User: The target is a bacterial UspA domain-containing protein: MPWKKILVPVKGTAVDPDVVRLAITIGKPSKAQITAIHVIEVRWNLALDAVLEDELDRGEELLANAAKVGEQAGGTLLTELLQAREAAAAIVDTARAQGTDLILLGMPYRTRLGKVYVGRTVQDVYVTAPCSVLAYRQEEPK

The starting design is a 71-residue minibinder: MKWITFEEALELLKKYGAYIQAYRARDKRTGEIRILTFLLSKEEAESEEFREILKYINEDLFEILEPIESN

Backbone model:
């Protein structure tokens, strides 16, 4: 299972640079094509193709930053900015359409009252993913 | 974004049949501890190809310290 097409969803969280570096490292043996995507979630009361200028500007910036990290790590990232109702569904649809071999996700986390909480994207993607999924998270501070 | 506990996340993944391979690792760039979690088939987790990927990770990016127990 050499992973030749790796999809890296990014949200602008602190883990994004590490996820990009991991994708570059994992993709080396097969010279994988690595695509970073950002999904703008469009509220149900707006048209799906609504022009969300601030969200578009922010999305383009975070993808450009991800591409810079990829170049500094010795690789090249393709980037795509998408709008969708739900990020997990868009990630899976993109993976299916592009023949993705691996979806590589950061797991943002937070600590409250001694418990570690993580975002739900990993489970939501895994249930419908057509390929392998790797999740990356930072260790709890204590 | 919706939040659940890490334990709930792992339990849901197992309920949906995920074979979880997780590793505690040290980021070679920063010295910080990280968790790498693979959601694989049993065939993939036991494959030579996966073992090779872990070697590249260990050489380039993370010092793999120990596997984390999963069911």
């Amino acid at each position: 299972m050499p992973w030749k097409k790796i999809l890296v969803p990014v949200k602008g969280t602190a883990v994004d640079p590490d996820v990009v570096r991991l994708a570059i490292t994992i993709g080396k043996p097969s010279k994988a094509q690595i695509t970073a995507i950002h999904v703008i979630e469009v509220r149900w009361n707006l048209a799906l193709d609504a022009v969300l200028e601030d969200e578009l500007d922010r999305g383009e910036e975070l993808l450009a930053n991800a591409a810079k990290v990829g170049e500094q790590a010795g690789g090249t990232l393709l980037t795509e900015l998408l709008q969708a109702r739900e990020a997990a569904a868009a990630i899976v649809d993109t993976a299916r359409a592009q023949g993705t071999d691996l979806i590589l996700l950061g797991m943002p986390y937070r600590t409250r009252l001694g418990k570690v909480y993580v975002g739900r994207t990993v489970q939501d993607v895994y249930v419908t993913a057509p390929c392998s999924v790797l999740a990356y998270r930072q260790e709890e501070p204590k | 974004m919706k939040w659940i506990t890490f334990e709930e996340a792992l339990e849901l993944l197992k309920k949906y049949g995920a074979y979880i391979q997780a590793y505690r690792a040290r980021d070679k760039r920063t010295g910080e501890i990280r968790i790498l979690t693979f959601l694989l088939s049993k065939e993939e987790a036991e494959s030579e190809e996966f073992r090779e990927i872990l070697k590249y990770i260990n050489e380039d990016l993370f010092e793999i310290l120990e596997p984390i127990e999963s069911n």

Where do they meet?

Model: Every structure and binding outcome here is computed, and none is measured. The binder's opening loop and first helix lie against the target's Val116 to Val127 stretch. Its second strand runs beside target Leu134 and Tyr136, and its third helix covers target Leu22, Thr25 and Ile26. Each step mutates the current lead, the best design so far, and is judged against it.

User: Mutating binder tyrosine 56 to aspartate leaves binding about equal. True or false?

Model: False; the variant is predicted to bind better and becomes the current lead. In the third helix, Tyr56 rests on target Pro29, whereas aspartate only grazes Pro29 and Thr25. Elsewhere, binder Phe38 and Phe62 gain contacts with target Leu22 and Gln138, respectively, so removing the ring may let the binder settle differently.

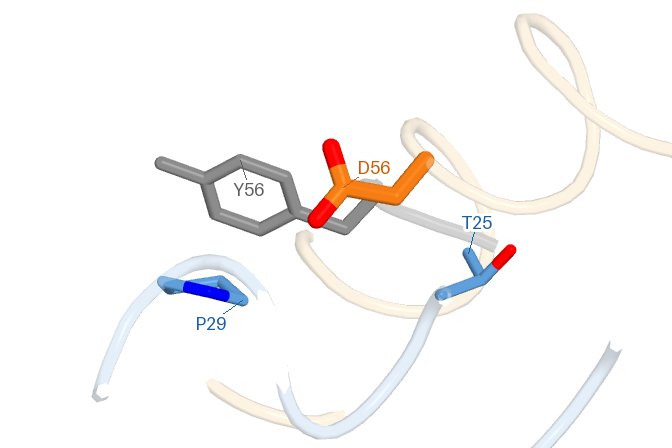
Tyrosine 56 to aspartate, with the old side chain gray, the new one orange, and target Thr25 and Pro29 blue. The close-ups each come from a single predicted structure, whose polar contacts are dashed; the text counts only contacts that most of the models share.

User: Tyrosine 16 to lysine: keep or toss?

Model: Keep; predicted binding improves. This first-helix tyrosine leans on target Val127, while lysine hydrogen bonds to that residue's backbone, a natural partner for its amine. The pose also shifts, adding a salt bridge from binder Arg24 to target Glu139, so the benefit may not be purely local.

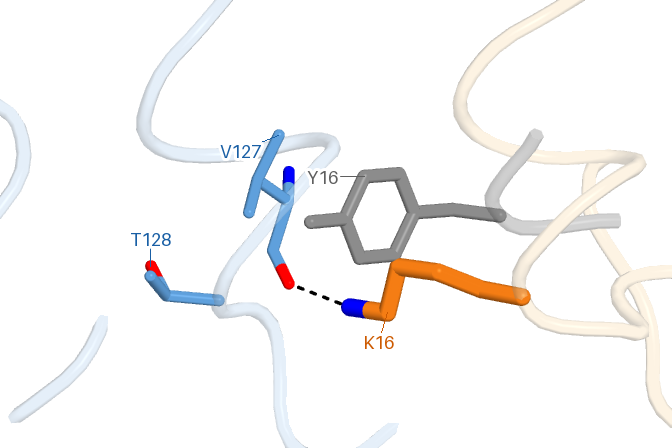
Tyrosine 16 to lysine, beside target Val127 and Thr128.

User: Leucine 39 to alanine: good idea or bad idea?

Model: Good idea; modelled affinity rises, and alanine is carried forward. This second-strand position keeps its backbone hydrogen bond with target Val133 but gives up packing against Val133 and Tyr126. That loss does not explain a gain, though new contacts elsewhere, including binder Leu12 with target Val127, may contribute.

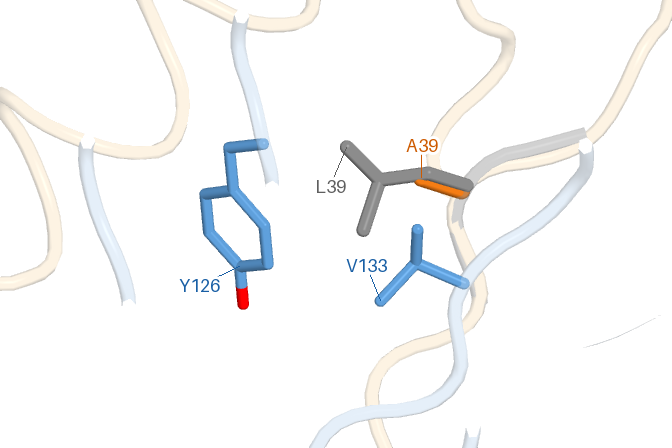
Leucine 39 to alanine, with target Tyr126 and Val133.

User: Describe the effect of phenylalanine 38 to tyrosine.

Model: Decline. The predicted drop is large, so phenylalanine stays. From the second strand, it nestles against target Trp3 and Leu134, while tyrosine retains only Leu134. The added hydroxyl probably fits poorly in this nonpolar spot. Binder Asp60 also loses its hydrogen bond to target Thr25.

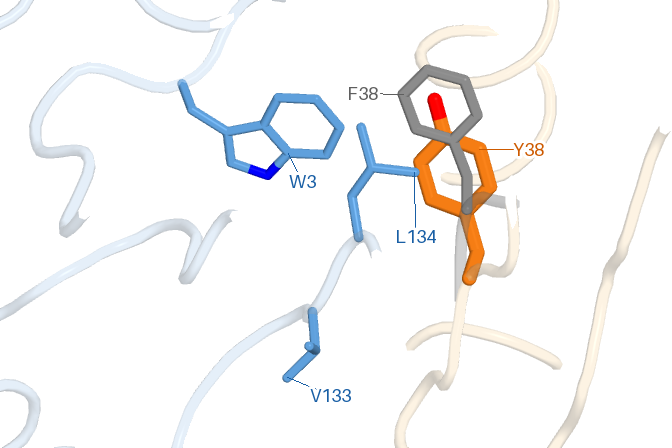
Phenylalanine 38 to tyrosine, near target Trp3, Val133 and Leu134.

User: Does phenylalanine 6 to histidine weaken or strengthen the binder's grip?

Model: It strengthens the predicted grip and joins the current lead. In the first helix, both rings touch target Met107, Val116 and Val118, and the backbone bond to Val116 persists. Histidine gives up target Arg137 but meets Tyr126 and hydrogen bonds to it. A ring that both packs and offers a polar nitrogen seems to suit this site.

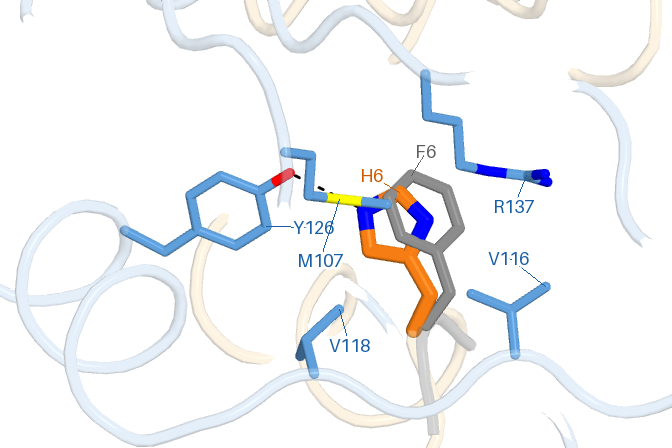
Phenylalanine 6 to histidine, among target Met107, Val116, Val118, Tyr126 and Arg137.

User: Is returning alanine 39 to leucine a gain or a loss?

Model: Seemingly neither; it is a predicted wash, so alanine stays. Leucine regains its packing with target Tyr126 and Val133, but binder Leu12 and Lys16 lose theirs with target Val127, perhaps an even trade. Alanine's earlier advantage does not recur with binder His6 present, so it may depend on the surrounding design.

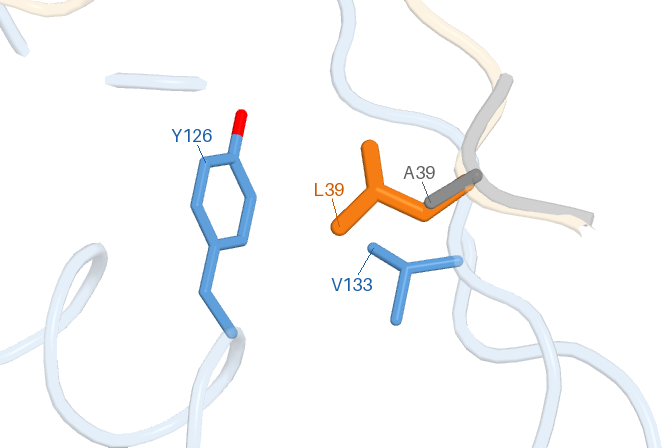
Alanine 39 to leucine, with target Tyr126 and Val133.

User: The arginine 29 to lysine variant and the current lead bind about equally. True or false?

Model: True, as modelled, and arginine remains. This loop residue sits near target Arg21, another positive charge, while lysine finds no lasting partner. Any relief from repulsion appears too small to matter.

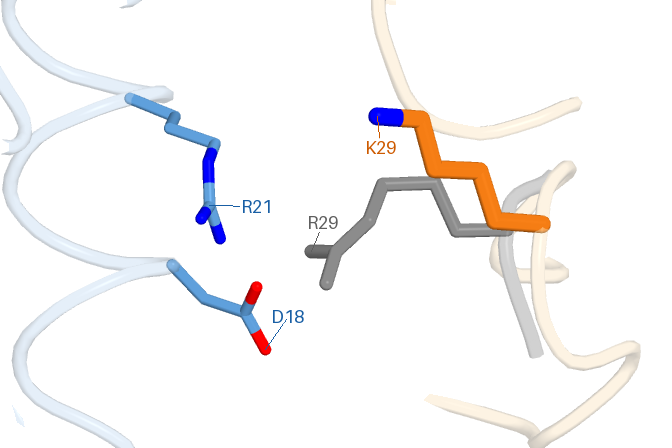
Arginine 29 to lysine, near target Asp18 and Arg21.

User: Phenylalanine 38 to serine: keep or toss?

Model: Toss; computed binding worsens sharply. Serine only brushes target Val133 and Leu134, where the ring presses against Trp3 and Leu134. Binder Phe50 and Ile53 also come away from target Met1. Taken with the tyrosine result, this suggests the position needs both bulk and a nonpolar tip.

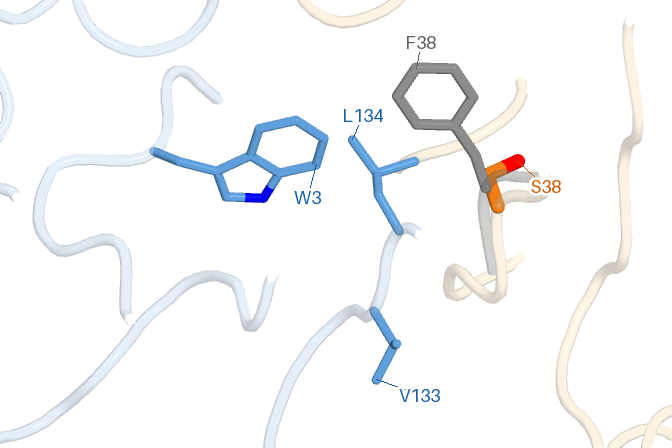
Phenylalanine 38 to serine, beside target Trp3, Val133 and Leu134.

User: Isoleucine 57 to proline: good idea or bad idea?

Model: Bad idea; predicted binding drops, so isoleucine stays. It reaches from the third helix to target Leu22 and Ile26, whereas proline just skims Thr25. The likely cost is lost hydrophobic packing, perhaps compounded by proline's inability to donate a backbone hydrogen bond within the helix.

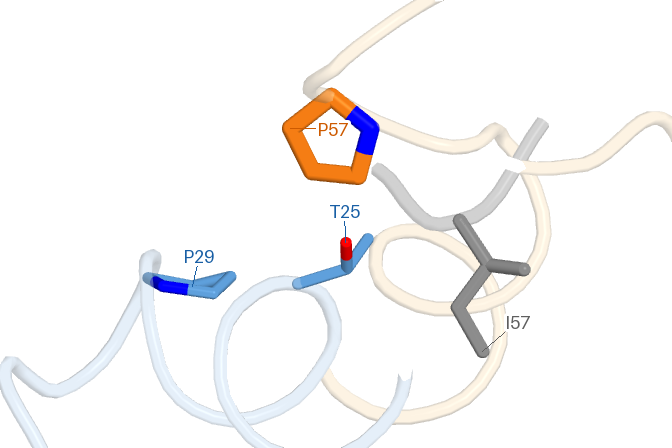
Isoleucine 57 to proline, with the old binder laid onto the new pose near target Thr25 and Pro29.

User: What effect does leucine 61 to tyrosine have on binding?

Model: None. Predicted binding is about level, and leucine is retained. Both residues contact target Arg21 from the third helix, but tyrosine exchanges target Leu22 for Ala73. Binder Leu36 picks up the Leu22 contact, which may compensate.

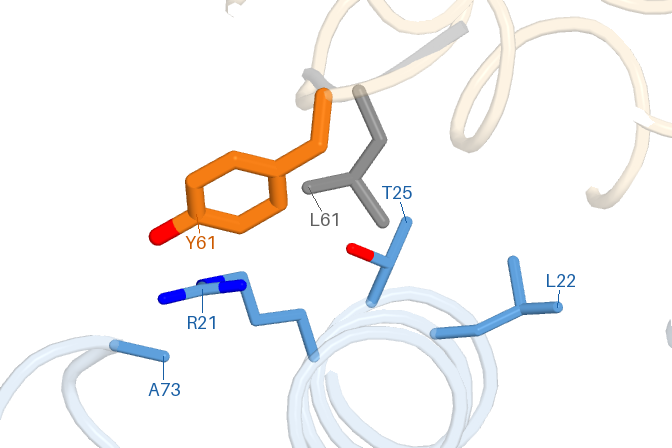
Leucine 61 to tyrosine, with target Arg21, Leu22, Thr25 and Ala73.

User: Does alanine 9 to phenylalanine weaken or strengthen the grip?

Model: It greatly weakens the modelled grip and is dropped. The first-helix alanine sits against target Tyr126, and phenylalanine additionally reaches Val118 and Gln123. However, binder His6 loses its packing with target Met107 and Val118 and its hydrogen bond to Tyr126. The large ring apparently makes its contacts by crowding out a neighbour.

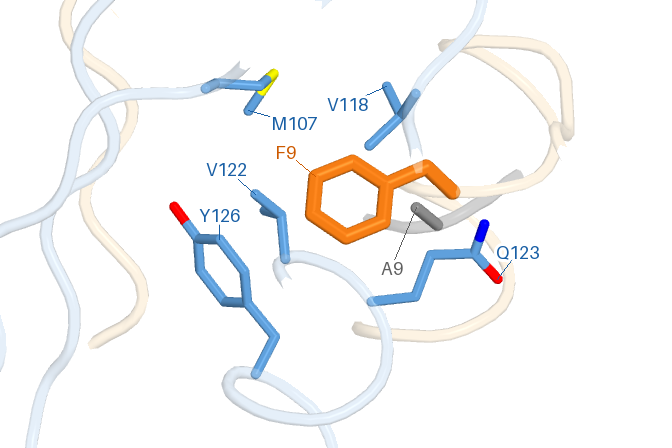
Alanine 9 to phenylalanine, among target Met107, Val118, Val122, Gln123 and Tyr126.

User: Is arginine 29 to valine a gain or a loss?

Model: Seemingly neither in the predictions, so the current lead stands. Valine removes the positive charge near target Arg21 and forms no stable contact of its own. With lysine also making little difference, this loop side chain probably contributes little.

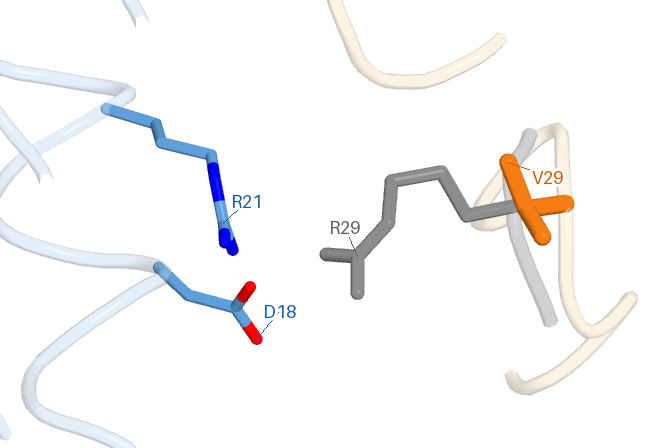
Arginine 29 to valine, near target Asp18 and Arg21.

User: Glutamate 49 to tryptophan leaves binding about equal. True or false?

Model: True, by prediction, and glutamate stays. From the third helix it touches target Met1, while tryptophan spreads across target Met1, Pro2 and Trp3. Meanwhile binder Glu44, Phe50 and Ile53 lose hold of that methionine, so the ring may simply redistribute the packing.

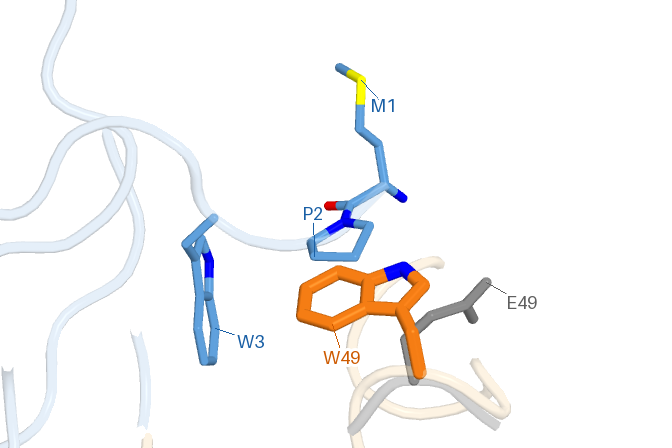
Glutamate 49 to tryptophan, beside target Met1, Pro2 and Trp3.

User: The binder's own tryptophan 3 to aspartate: keep or toss?

Model: Either; expected binding is essentially unaffected, and the current lead keeps tryptophan. In the opening loop, it lies across target Tyr109, Arg110 and Tyr117 through Gly119. Aspartate holds on to target Tyr117 and Val118 and adds a salt bridge with Arg112, which plausibly offsets the lost surface.

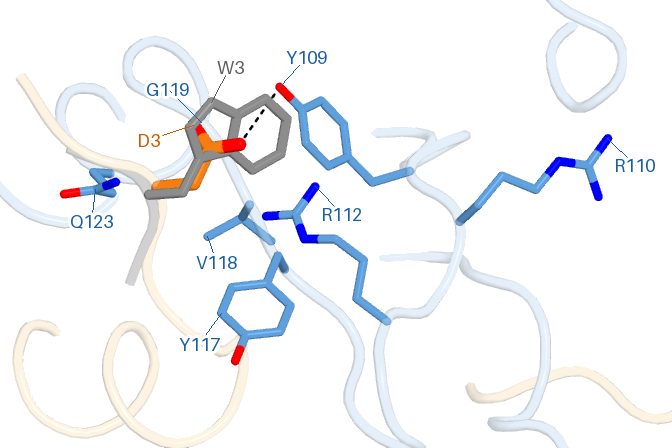
Binder tryptophan 3 to aspartate, with target Tyr109, Arg110, Arg112, Tyr117 and Val118.

User: That same tryptophan 3 to leucine: good idea or bad idea?

Model: Neither, really; computed binding holds steady, and tryptophan again stays. Leucine touches only target Tyr117 and has no salt bridge to compensate. The ring's broad contact therefore seems dispensable, and aspartate may not need its charge pairing to break even.

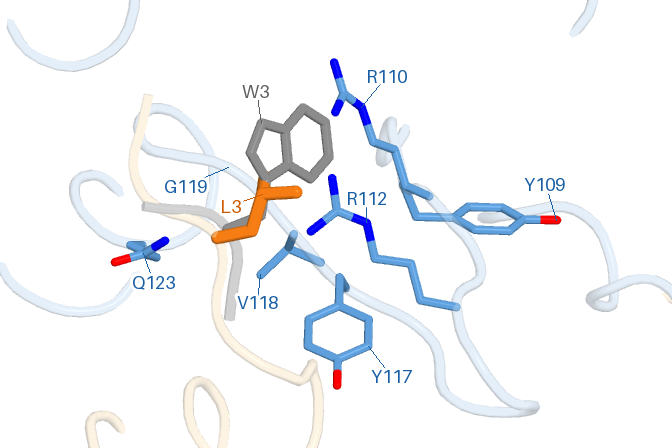
Binder tryptophan 3 to leucine, with target Tyr109, Arg110, Tyr117, Val118 and Gly119.

User: Give a verdict on the binding consequence of isoleucine 57 to methionine.

Model: None. The two are predicted to bind similarly, so isoleucine remains. Methionine preserves the contacts with target Leu22 and Ile26 that proline loses. This fits a need for a sizeable hydrophobic residue compatible with a helix, with some freedom of shape.

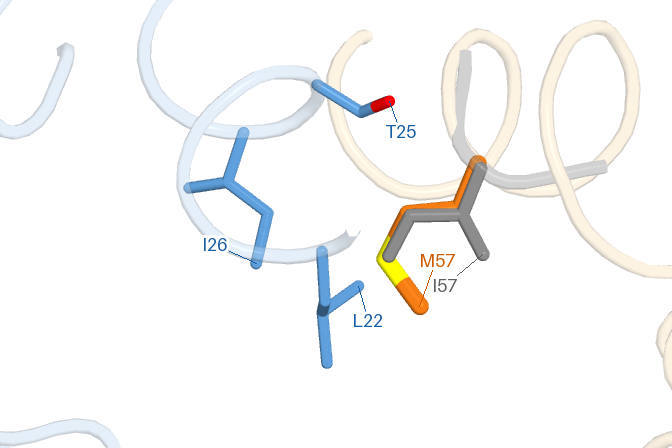
Isoleucine 57 to methionine, near target Leu22, Thr25 and Ile26.

User: Does binder methionine 1 to leucine weaken or strengthen the grip?

Model: Neither; the modelled grip is essentially unchanged, and the mutation is left out. Methionine lies against target Arg120 and Gln123, while leucine reaches only Arg120. Chain ends are often mobile, which may make the missing contact inexpensive.

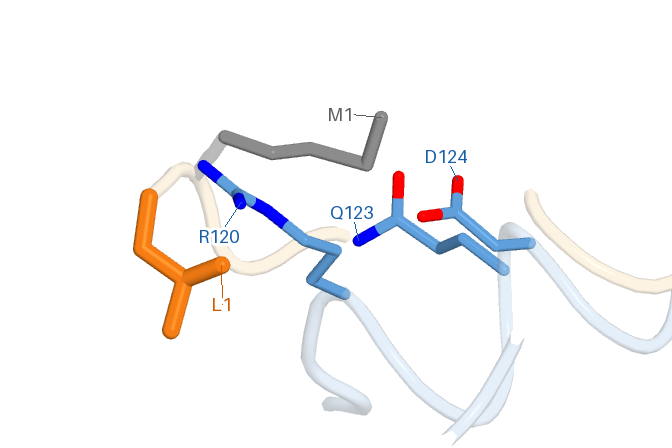
Binder methionine 1 to leucine, beside target Arg120, Gln123 and Asp124.

User: Which design comes out best overall?

Model: The best combines tyrosine 56 to aspartate, tyrosine 16 to lysine, leucine 39 to alanine and phenylalanine 6 to histidine. It is predicted to bind far better than the start, and its interface is modelled with confidence.

Its sequence is: MKWITHEEALELLKKKGAYIQAYRARDKRTGEIRILTFALSKEEAESEEFREILKDINEDLFEILEPIESN

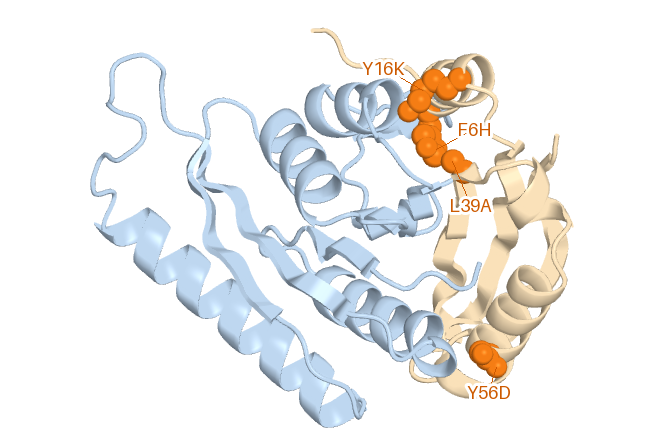
The whole final complex, with the target pale blue, the binder pale orange, and the mutated side chains His6, Lys16, Ala39 and Asp56 as orange spheres.

User: What does this target want from a binder?

Model: The predictions favor a paired strand with helices packed alongside. Binder Ile33, Ile35, Thr37 and Ala39 form backbone hydrogen bonds with target Glu139, Arg137, Ala135 and Val133, respectively. On that binder strand, position 38 does best with phenylalanine's nonpolar ring against target Trp3 and Leu134, while 39 accepts alanine or leucine once His6 is present.

In the binder's first helix, they favor a hydrogen-bonding ring at 6 and a small residue at 9, both facing target Tyr126, plus lysine at 16 to reach the backbone around target Val127. In the third helix, they favor isoleucine or methionine at 57 against target Leu22 and Ile26, and aspartate over tyrosine at 56.

Binder positions 1, 3, 29, 49 and 61 tolerate the substitutions tried without a predicted gain. The changes to avoid are a hydroxyl or a small polar side chain at 38, a bulky ring at 9, and proline at 57.